A proline on a surface loop marks this site on a carrier domain-containing protein from Streptomyces. Acidic residues lie to either side of it, and the target's alanine-rich final helix runs nearby. The binder is a nanobody (VHH), numbered sequentially along its chain and not by an antibody scheme. All structures and binding effects described here are computed, and only experiments could confirm them.

Target sequence: MPQPADLASVRAFVERELVDFGAEPDAITDQARLDELEIDSLGVVELTASVKREFGADVPLEALTKDLTVAAVVALIQDAAAA

Starting nanobody: QWQLVESGGGLVQAGGSLRLSCTASGFPVSSAAMGWYRQTAGNEREWVALIARSGSTVYADSVKGRFTISRDNAKNTVYLQMNSLKPEDTAVYYCTAFRLARTRPSKAYWGQGTPVTVSS

Co-folded model of the target and the binder:
């Protein structure tokens, strides 16, 4: 069953996934960049797979650049889930 | 087909302002997540700002409070208002559109770039 696409739900989902992919929980802030959280290209690929599974949404890998902040990732996922 | 054309770049003194424009064709700008990236010679492209289809905006920390991304649906154009410019903002600025989809493959589209030089 797809998760609700509201901001809080997407933000919580993203935080859980980033922790699962190796990010330090205390480092995950809205302004933290994916590279600062040590999320590599494999982590980004796995994140897109999780997004598709959880929300039925397809986010292009090109959009999830290493310097994107958590806030930007959440905004993209929420936007894709609302399509 | 989806196309993006940037304009408005140029030379400006530190502390000055510029407004970049990104005019889209082939799709309404309101139907895509849109963004600005920038690139200096010898470096990877750096994300600057994003505007979601909802109108929500997010910014890189280095530009927050100085840059504003906005959208004019009637002109099918996305803007980047750049205030309090610093020499570090010197780059080629690229507009991008992300086709975000549930039933089709997603895709990213890029403009040709518009150079901005901020002199000290």
């Amino acid at each position: 069953m797809p998760q609700p696409a509201d901001l809080a739900s997407v933000r919580a989902f993203v935080e859980r996934e980033l922790v699962d992919f190796g990010a330090e929980p205390d480092a995950i802030t809205d302004q933290a960049r994916l590279d600062e959280l040590e999320i590599d290209s494999l982590g980004v690929v796995e994140l897109t797979a999780s997004v598709k599974r959880e929300f039925g949404a397809d986010v292009p890998l090109e959009a999830l650049t290493k310097d994107l902040t958590v806030a930007a990732v959440v905004a993209l996922i929420q936007d894709a889930a609302a399509a | 087909q989806w196309q993006l054309v940037e304009s408005g770049g140029g030379l400006v003194q530190a502390g000055g302002s510029l407004r970049l424009s990104c005019t889209a064709s082939g799709f309404p700008v309101s139907s895509a997540a849109m963004g600005w990236y920038r690139q200096t010679a010898g470096n990877e492209r750096e994300w600057v700002a994003l505007i979601a289809r909802s109108g929500s905006t997010v910014y890189a920390d280095s530009v927050k409070g100085r840059f504003t991304i906005s959208r004019d649906n009637a002109k099918n154009t996305v803007y980047l208002q750049m205030n309090s410019l610093k020499p570090e903002d010197t780059a080629v600025y690229y507009c991008t559109a992300f086709r975000l989809a549930r039933t089709r493959p997603s895709k990213a589209y890029w403009g040709q770039g518009t150079p901005v030089t901020v002199s000290s």

In the starting model, the nanobody's CDR3 covers the target from D58 to A63, including the proline, P60, and reaches the end of the final helix. CDR2 lies along that helix at A71, A72, L76 and D79. The binder's framework also takes part, with Y37 against target T65 and W47 against target L68, T69 and A72. Each trial makes a replacement in the parent, the best design up to that point.

## Trial 1: F98W

The CDR3 replacement F98W reduces predicted binding. In the parent, F98 rests against target P60 and A63, a small nonpolar surface that suits a phenyl ring. The tryptophan variant cannot be placed reliably on the target, so its contacts are unknown. One possibility is that the fused rings need more room than this spot offers. F98 stays.

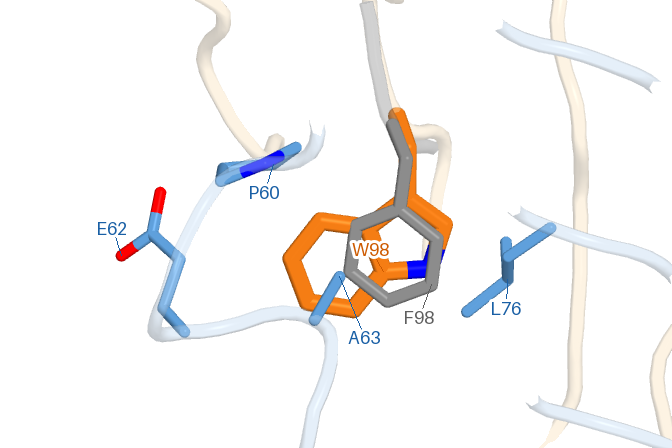
F98W beside target P60, E62, A63 and L76, with the old side chain in gray, the new one in orange and the target's residues in blue. Dashes in these pictures mark polar contacts in a single prediction; only those that persist from model to model count as bonds in the text.

## Trial 2: A108R

A108R, near the end of CDR3, is computed to be unfavorable. The parent's alanine sits against target E62. An arginine next to a glutamate might be expected to form a salt bridge, but the model gives no dependable arrangement in which to look for one. A position close enough for a methyl group to touch the target may be too cramped for so long a side chain. The parent keeps A108.

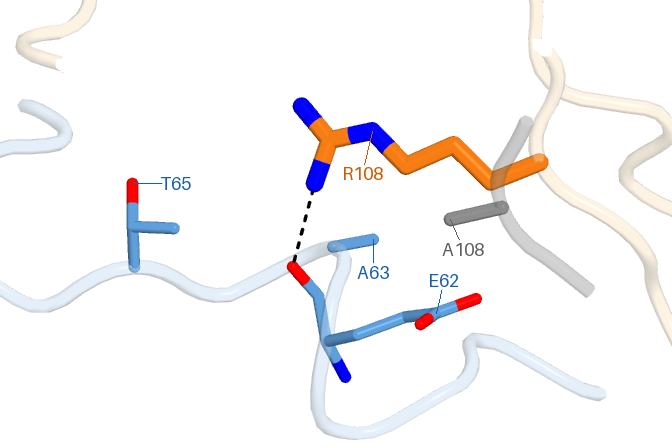
A108R with target E62, A63 and T65.

## Trial 3: L100D

With L100D in CDR3, computed binding goes down. L100 spans the target's loop and final helix, touching P60 on the former and D79 and A80 on the latter. Aspartate shortens the side chain and would bring a negative charge close to target D79. Lost nonpolar contact and charge repulsion are both plausible causes, although the variant's binding geometry is too uncertain to show either. The replacement is dropped.

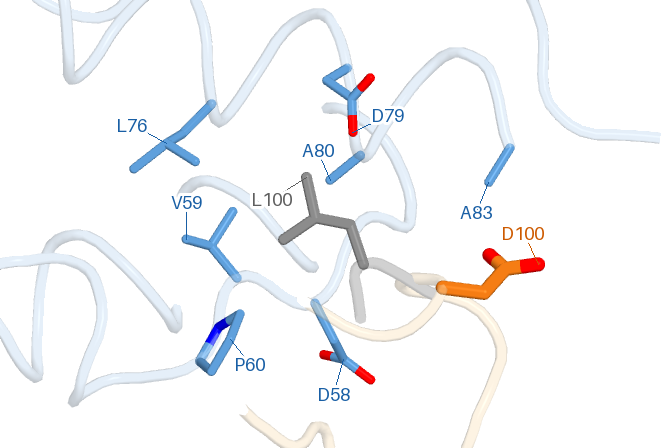
L100D among target residues including P60, L76, D79 and A80.

## Trial 4: S106N

S106N, also in CDR3, underperforms the parent in silico. S106 fits closely against target D58, V59 and P60, and both its backbone and its hydroxyl take part in hydrogen bonding with D58. Asparagine can also form hydrogen bonds, but no well-defined complex emerges with it. Its larger amide group may keep CDR3 from approaching the target loop as closely. The starting design remains the parent.

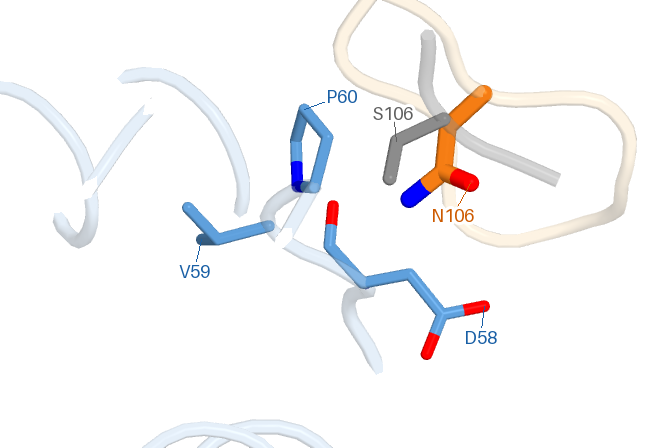
S106N next to target D58, V59 and P60.

## Trial 5: L100F

Predicted binding is improved by L100F in CDR3. Phenylalanine meets the same target residues as leucine, P60, D79 and A80, but offers them a broader, flatter surface. Aromatic rings often pack well against proline, so a better fit between loop and helix is a reasonable inference.

Neighboring binder residues adjust too. F98 now reaches target L76, and R102 trades packing against target A83 for a hydrogen bond to its backbone. Binder A52 loses contact with target D79, and binder A101 loses its backbone hydrogen bond with target D58. F100 is carried forward.

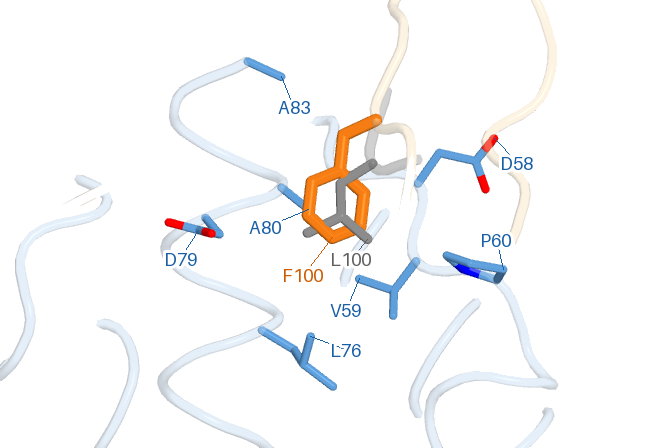
L100F with the surrounding target residues, including V59, P60, L76, D79 and A80.

## Trial 6: K107A

The CDR3 variant K107A ranks better than its parent. Lysine and alanine both only graze target P60, so direct contact does little to explain the result. Next door, binder S106 picks up a hydrogen bond to target D58, though this bond comes and goes across the series. Removing a long, charged side chain may help this part of CDR3 settle against the target. A107 joins the parent.

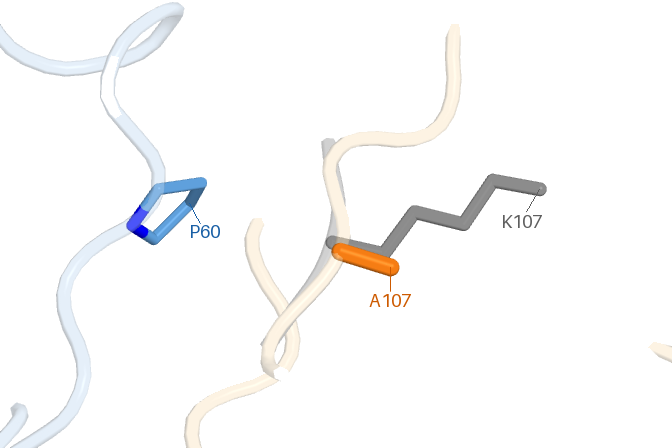
K107A near target P60.

## Trial 7: A101S

A101S, in the middle of CDR3, is computed to be favorable. Like the alanine before it, the serine makes only marginal contact with target D58, and nothing else at the interface changes. The contacts do not account for the gain, though a small polar side chain might suit the loop's shape or its exposure to water. The new parent carries F100, S101 and A107.

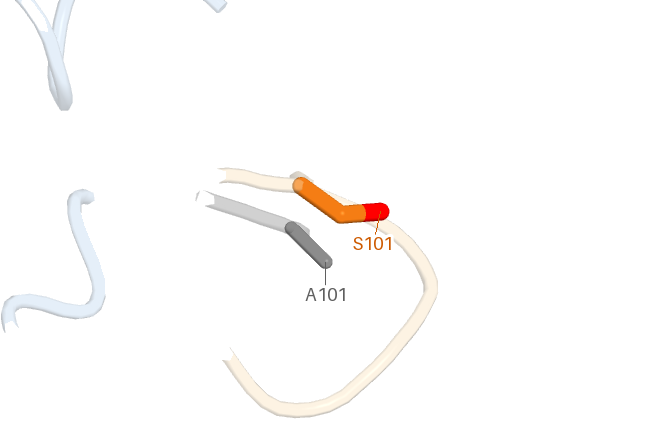
A101S, with no target residue close enough to be drawn.

## Trial 8: S106R

Computed binding falls sharply with S106R in CDR3. The parent's serine hydrogen-bonds with target D58 and is tucked against D58 and P60, whereas the arginine variant has no trustworthy placement. A positive charge might seem a good match for D58, but size appears to matter more. Asparagine is also unfavorable at this position, which suggests that there is little room between the binder and target loops. The replacement is not kept.

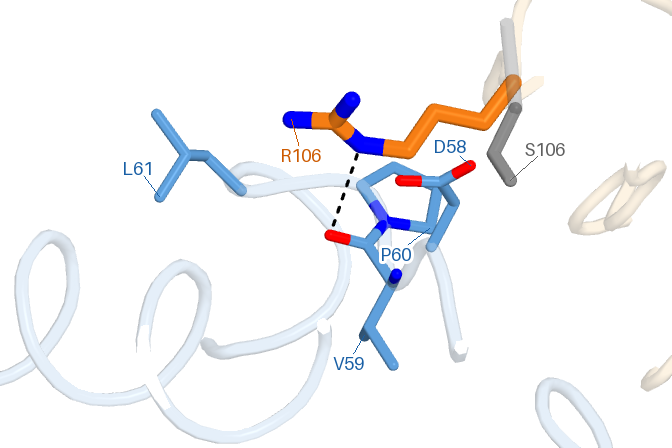
S106R alongside target D58, V59, P60 and L61.

## Trial 9: R102K

R102K leaves predicted binding essentially unchanged. This CDR3 arginine hydrogen-bonds to the backbone of target A81 and A83, where the final helix ends, and also leans on A83. Lysine keeps the packing but loses the hydrogen bonds. Those bonds may therefore add little, or the positive charge common to both residues may be enough beside the partially negative end of a helix. With no clear gain, the parent retains R102.

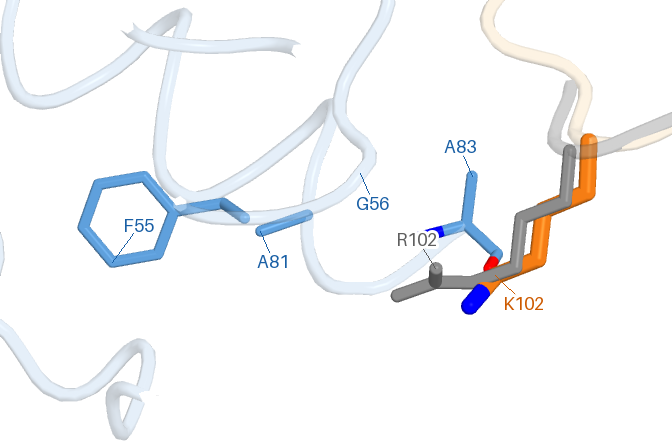
R102K with target F55, G56, A81 and A83.

## Trial 10: S101P

S101P in CDR3 ranks far worse than the parent. Serine's faint contact with target D58 gives way to no consistent contact at all, and the adjacent binder R102 loses its hydrogen bond to the backbone of target A81. These losses seem small for so large a drop, especially since R102K gives up the same bond without penalty. The likelier cause lies in the main chain, because proline restricts backbone angles and has no amide hydrogen to donate. S101 stays.

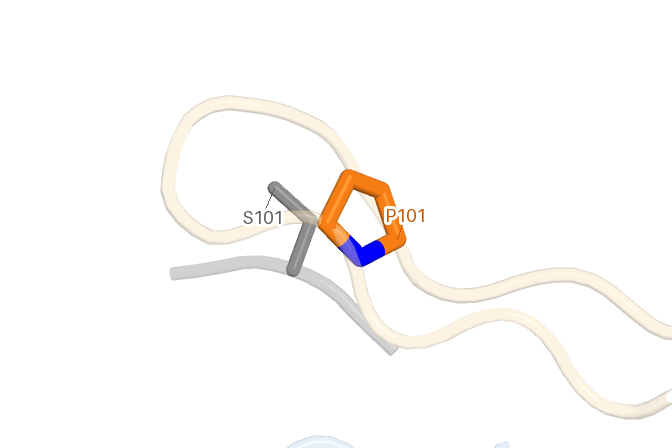
S101P, shown without target residues because none lies close enough.

## Trial 11: S106G

S106G outperforms the parent in silico. Without a side chain, this CDR3 position gives up serine's packing against target D58 and P60 and its hydrogen bond to the D58 backbone, while its own backbone still bonds to D58. The gains appear elsewhere in the binder: S101 forms a backbone-to-backbone hydrogen bond with target D58, F98 contacts target E62, and Y37 hydrogen-bonds to target T65.

The variants tried here follow size, with glycine preferred to serine and the larger asparagine and arginine disfavored. Glycine's small size and backbone freedom probably let the surrounding residues seat better. G106 is carried forward.

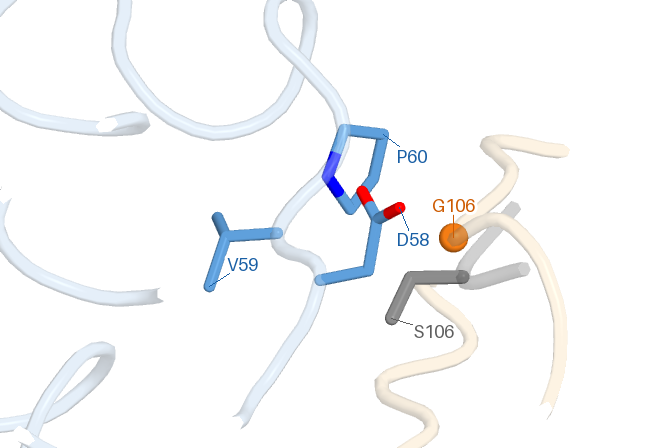
S106G beside target D58, V59 and P60.

## Trial 12: F100R

Predicted binding is greatly reduced by F100R in CDR3. In this parent, F100 nestles among target V59, P60, L76, D79 and A80, a largely nonpolar setting. Arginine could in principle pair with D79, but the variant yields no credible binding geometry. Both charges have now fared poorly at position 100, while phenylalanine outranks leucine, which points to a need for hydrophobic bulk. The parent keeps F100.

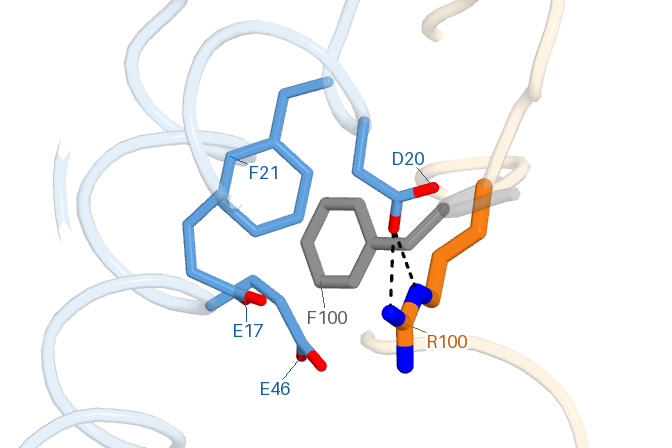
F100R, with the old binder laid onto the new pose and target E17, D20, F21 and E46 drawn.

## Trial 13: A33K

The CDR1 replacement A33K is computed to be strongly unfavorable. A33 only brushes target L76 and D79, but a residue with little contact does not necessarily have free space around it. Lysine may crowd the interface or bury its charge beside L76 without reaching D79. This remains a guess, since the variant's position on the target is unresolved. A33 is retained.

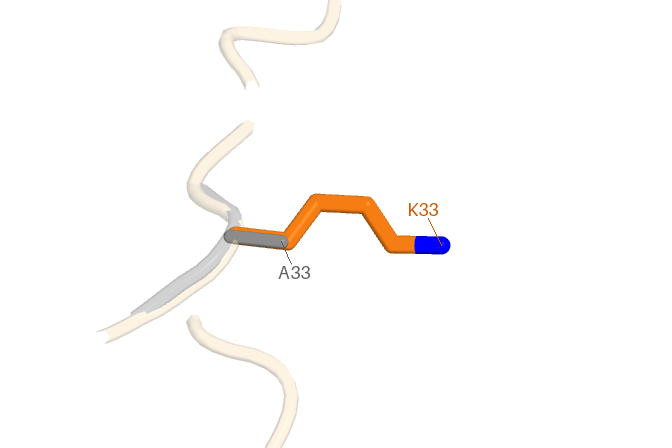
A33K, with the old binder laid onto the new pose and no target residue near enough to be drawn.

## Trial 14: V58F

Computed binding goes up with V58F in the binder's CDR2. Valine touches target A71 and A72, and phenylalanine keeps both while extending to A75, a turn further along the helix. Alanines leave a low, nonpolar face on a helix, and the ring probably covers it more fully.

Binder L50 also gains contact with target A72. Further along the helix, target D79 loses its contact with binder A52 and its salt bridge with binder R53, and binder R102 no longer rests on target A83. The added nonpolar coverage appears to outweigh these losses, and F58 enters the parent.

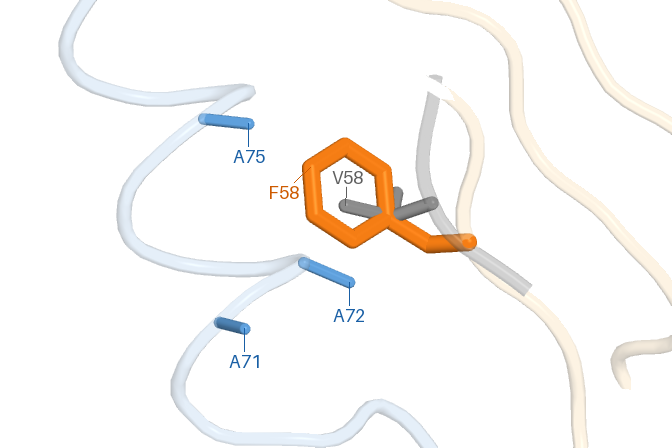
V58F against target A71, A72 and A75.

## Trial 15: F98Y

F98Y in CDR3 ranks about level with the parent. Phenylalanine here lies against target E62 and A63, while tyrosine contacts A63 and L76, and no hydrogen bond to the target appears for its hydroxyl. Taken with F98W, this suggests that the position accepts either six-membered ring more readily than the larger indole. F98 remains in place.

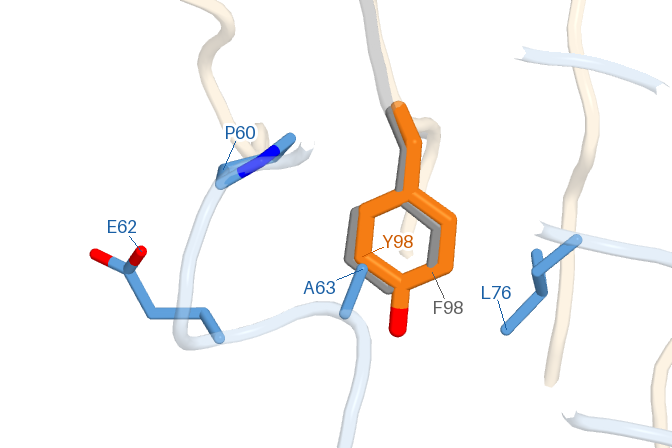
F98Y with target P60, E62, A63 and L76.

## Trial 16: S101I

In silico, the CDR3 replacement S101I underperforms. The parent's S101 shares a backbone-to-backbone hydrogen bond with target D58, whereas isoleucine holds no lasting contact with the target. The binder's nearby aromatic residues are affected too, as F98 loses target E62 and F100 loses target L76. A bulky, branched side chain may distort the loop, an explanation that also fits the poor result with conformationally restricted proline. The replacement is dropped.

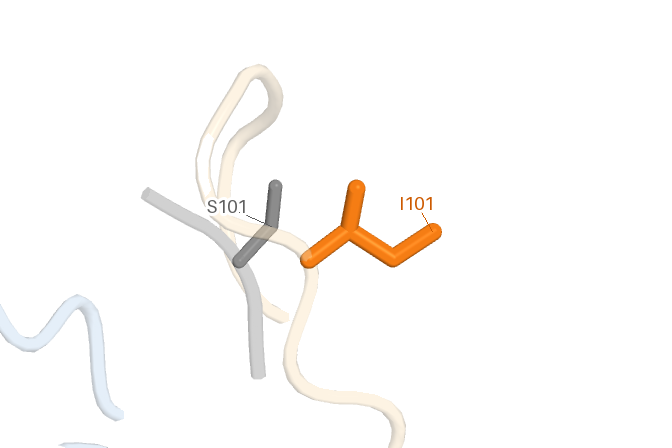
S101I, with no target residue within drawing range.

## The resulting design

The best design overall is the one from trial 14, which carries V58F, L100F, A101S, S106G and K107A. It ranks far better than the start in predicted binding, and its interface is modelled with confidence.

Final nanobody: QWQLVESGGGLVQAGGSLRLSCTASGFPVSSAAMGWYRQTAGNEREWVALIARSGSTFYADSVKGRFTISRDNAKNTVYLQMNSLKPEDTAVYYCTAFRFSRTRPGAAYWGQGTPVTVSS

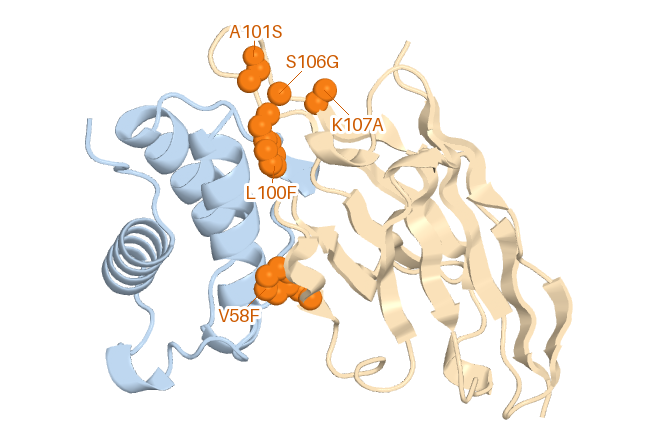
The whole final complex, with the target in pale blue, the binder in pale orange and the side chains that differ from the start as orange spheres.

## What the target wants from a binder

The predictions favor aromatic rings over the target's small nonpolar side chains. Binder F100 bridges target V59 and P60 on the loop and L76, D79 and A80 on the helix, while binder F58 covers target A71, A72 and A75. Binder position 98 takes phenylalanine or tyrosine beside target A63. Several untested binder residues complete the modelled interface: W47 and L50 add packing, and Y37, R53 and W110 hydrogen-bond to target T65, D79 and E62, respectively.

Around target D58, the favored binder makes contact through its backbone and keeps its side chains small, with serine at 101, glycine at 106 and alanine at 107. At binder position 102, by the end of the target's final helix, arginine and lysine serve about equally well.

The predictions argue against a charge at binder position 100, tryptophan at 98, proline or isoleucine at 101, and side chains larger than serine at 106. They also caution against adding a long, positive residue simply because an acidic one lies nearby on the target: lysine at binder position 33 and arginine at 100, 106 or 108 all reduce computed binding.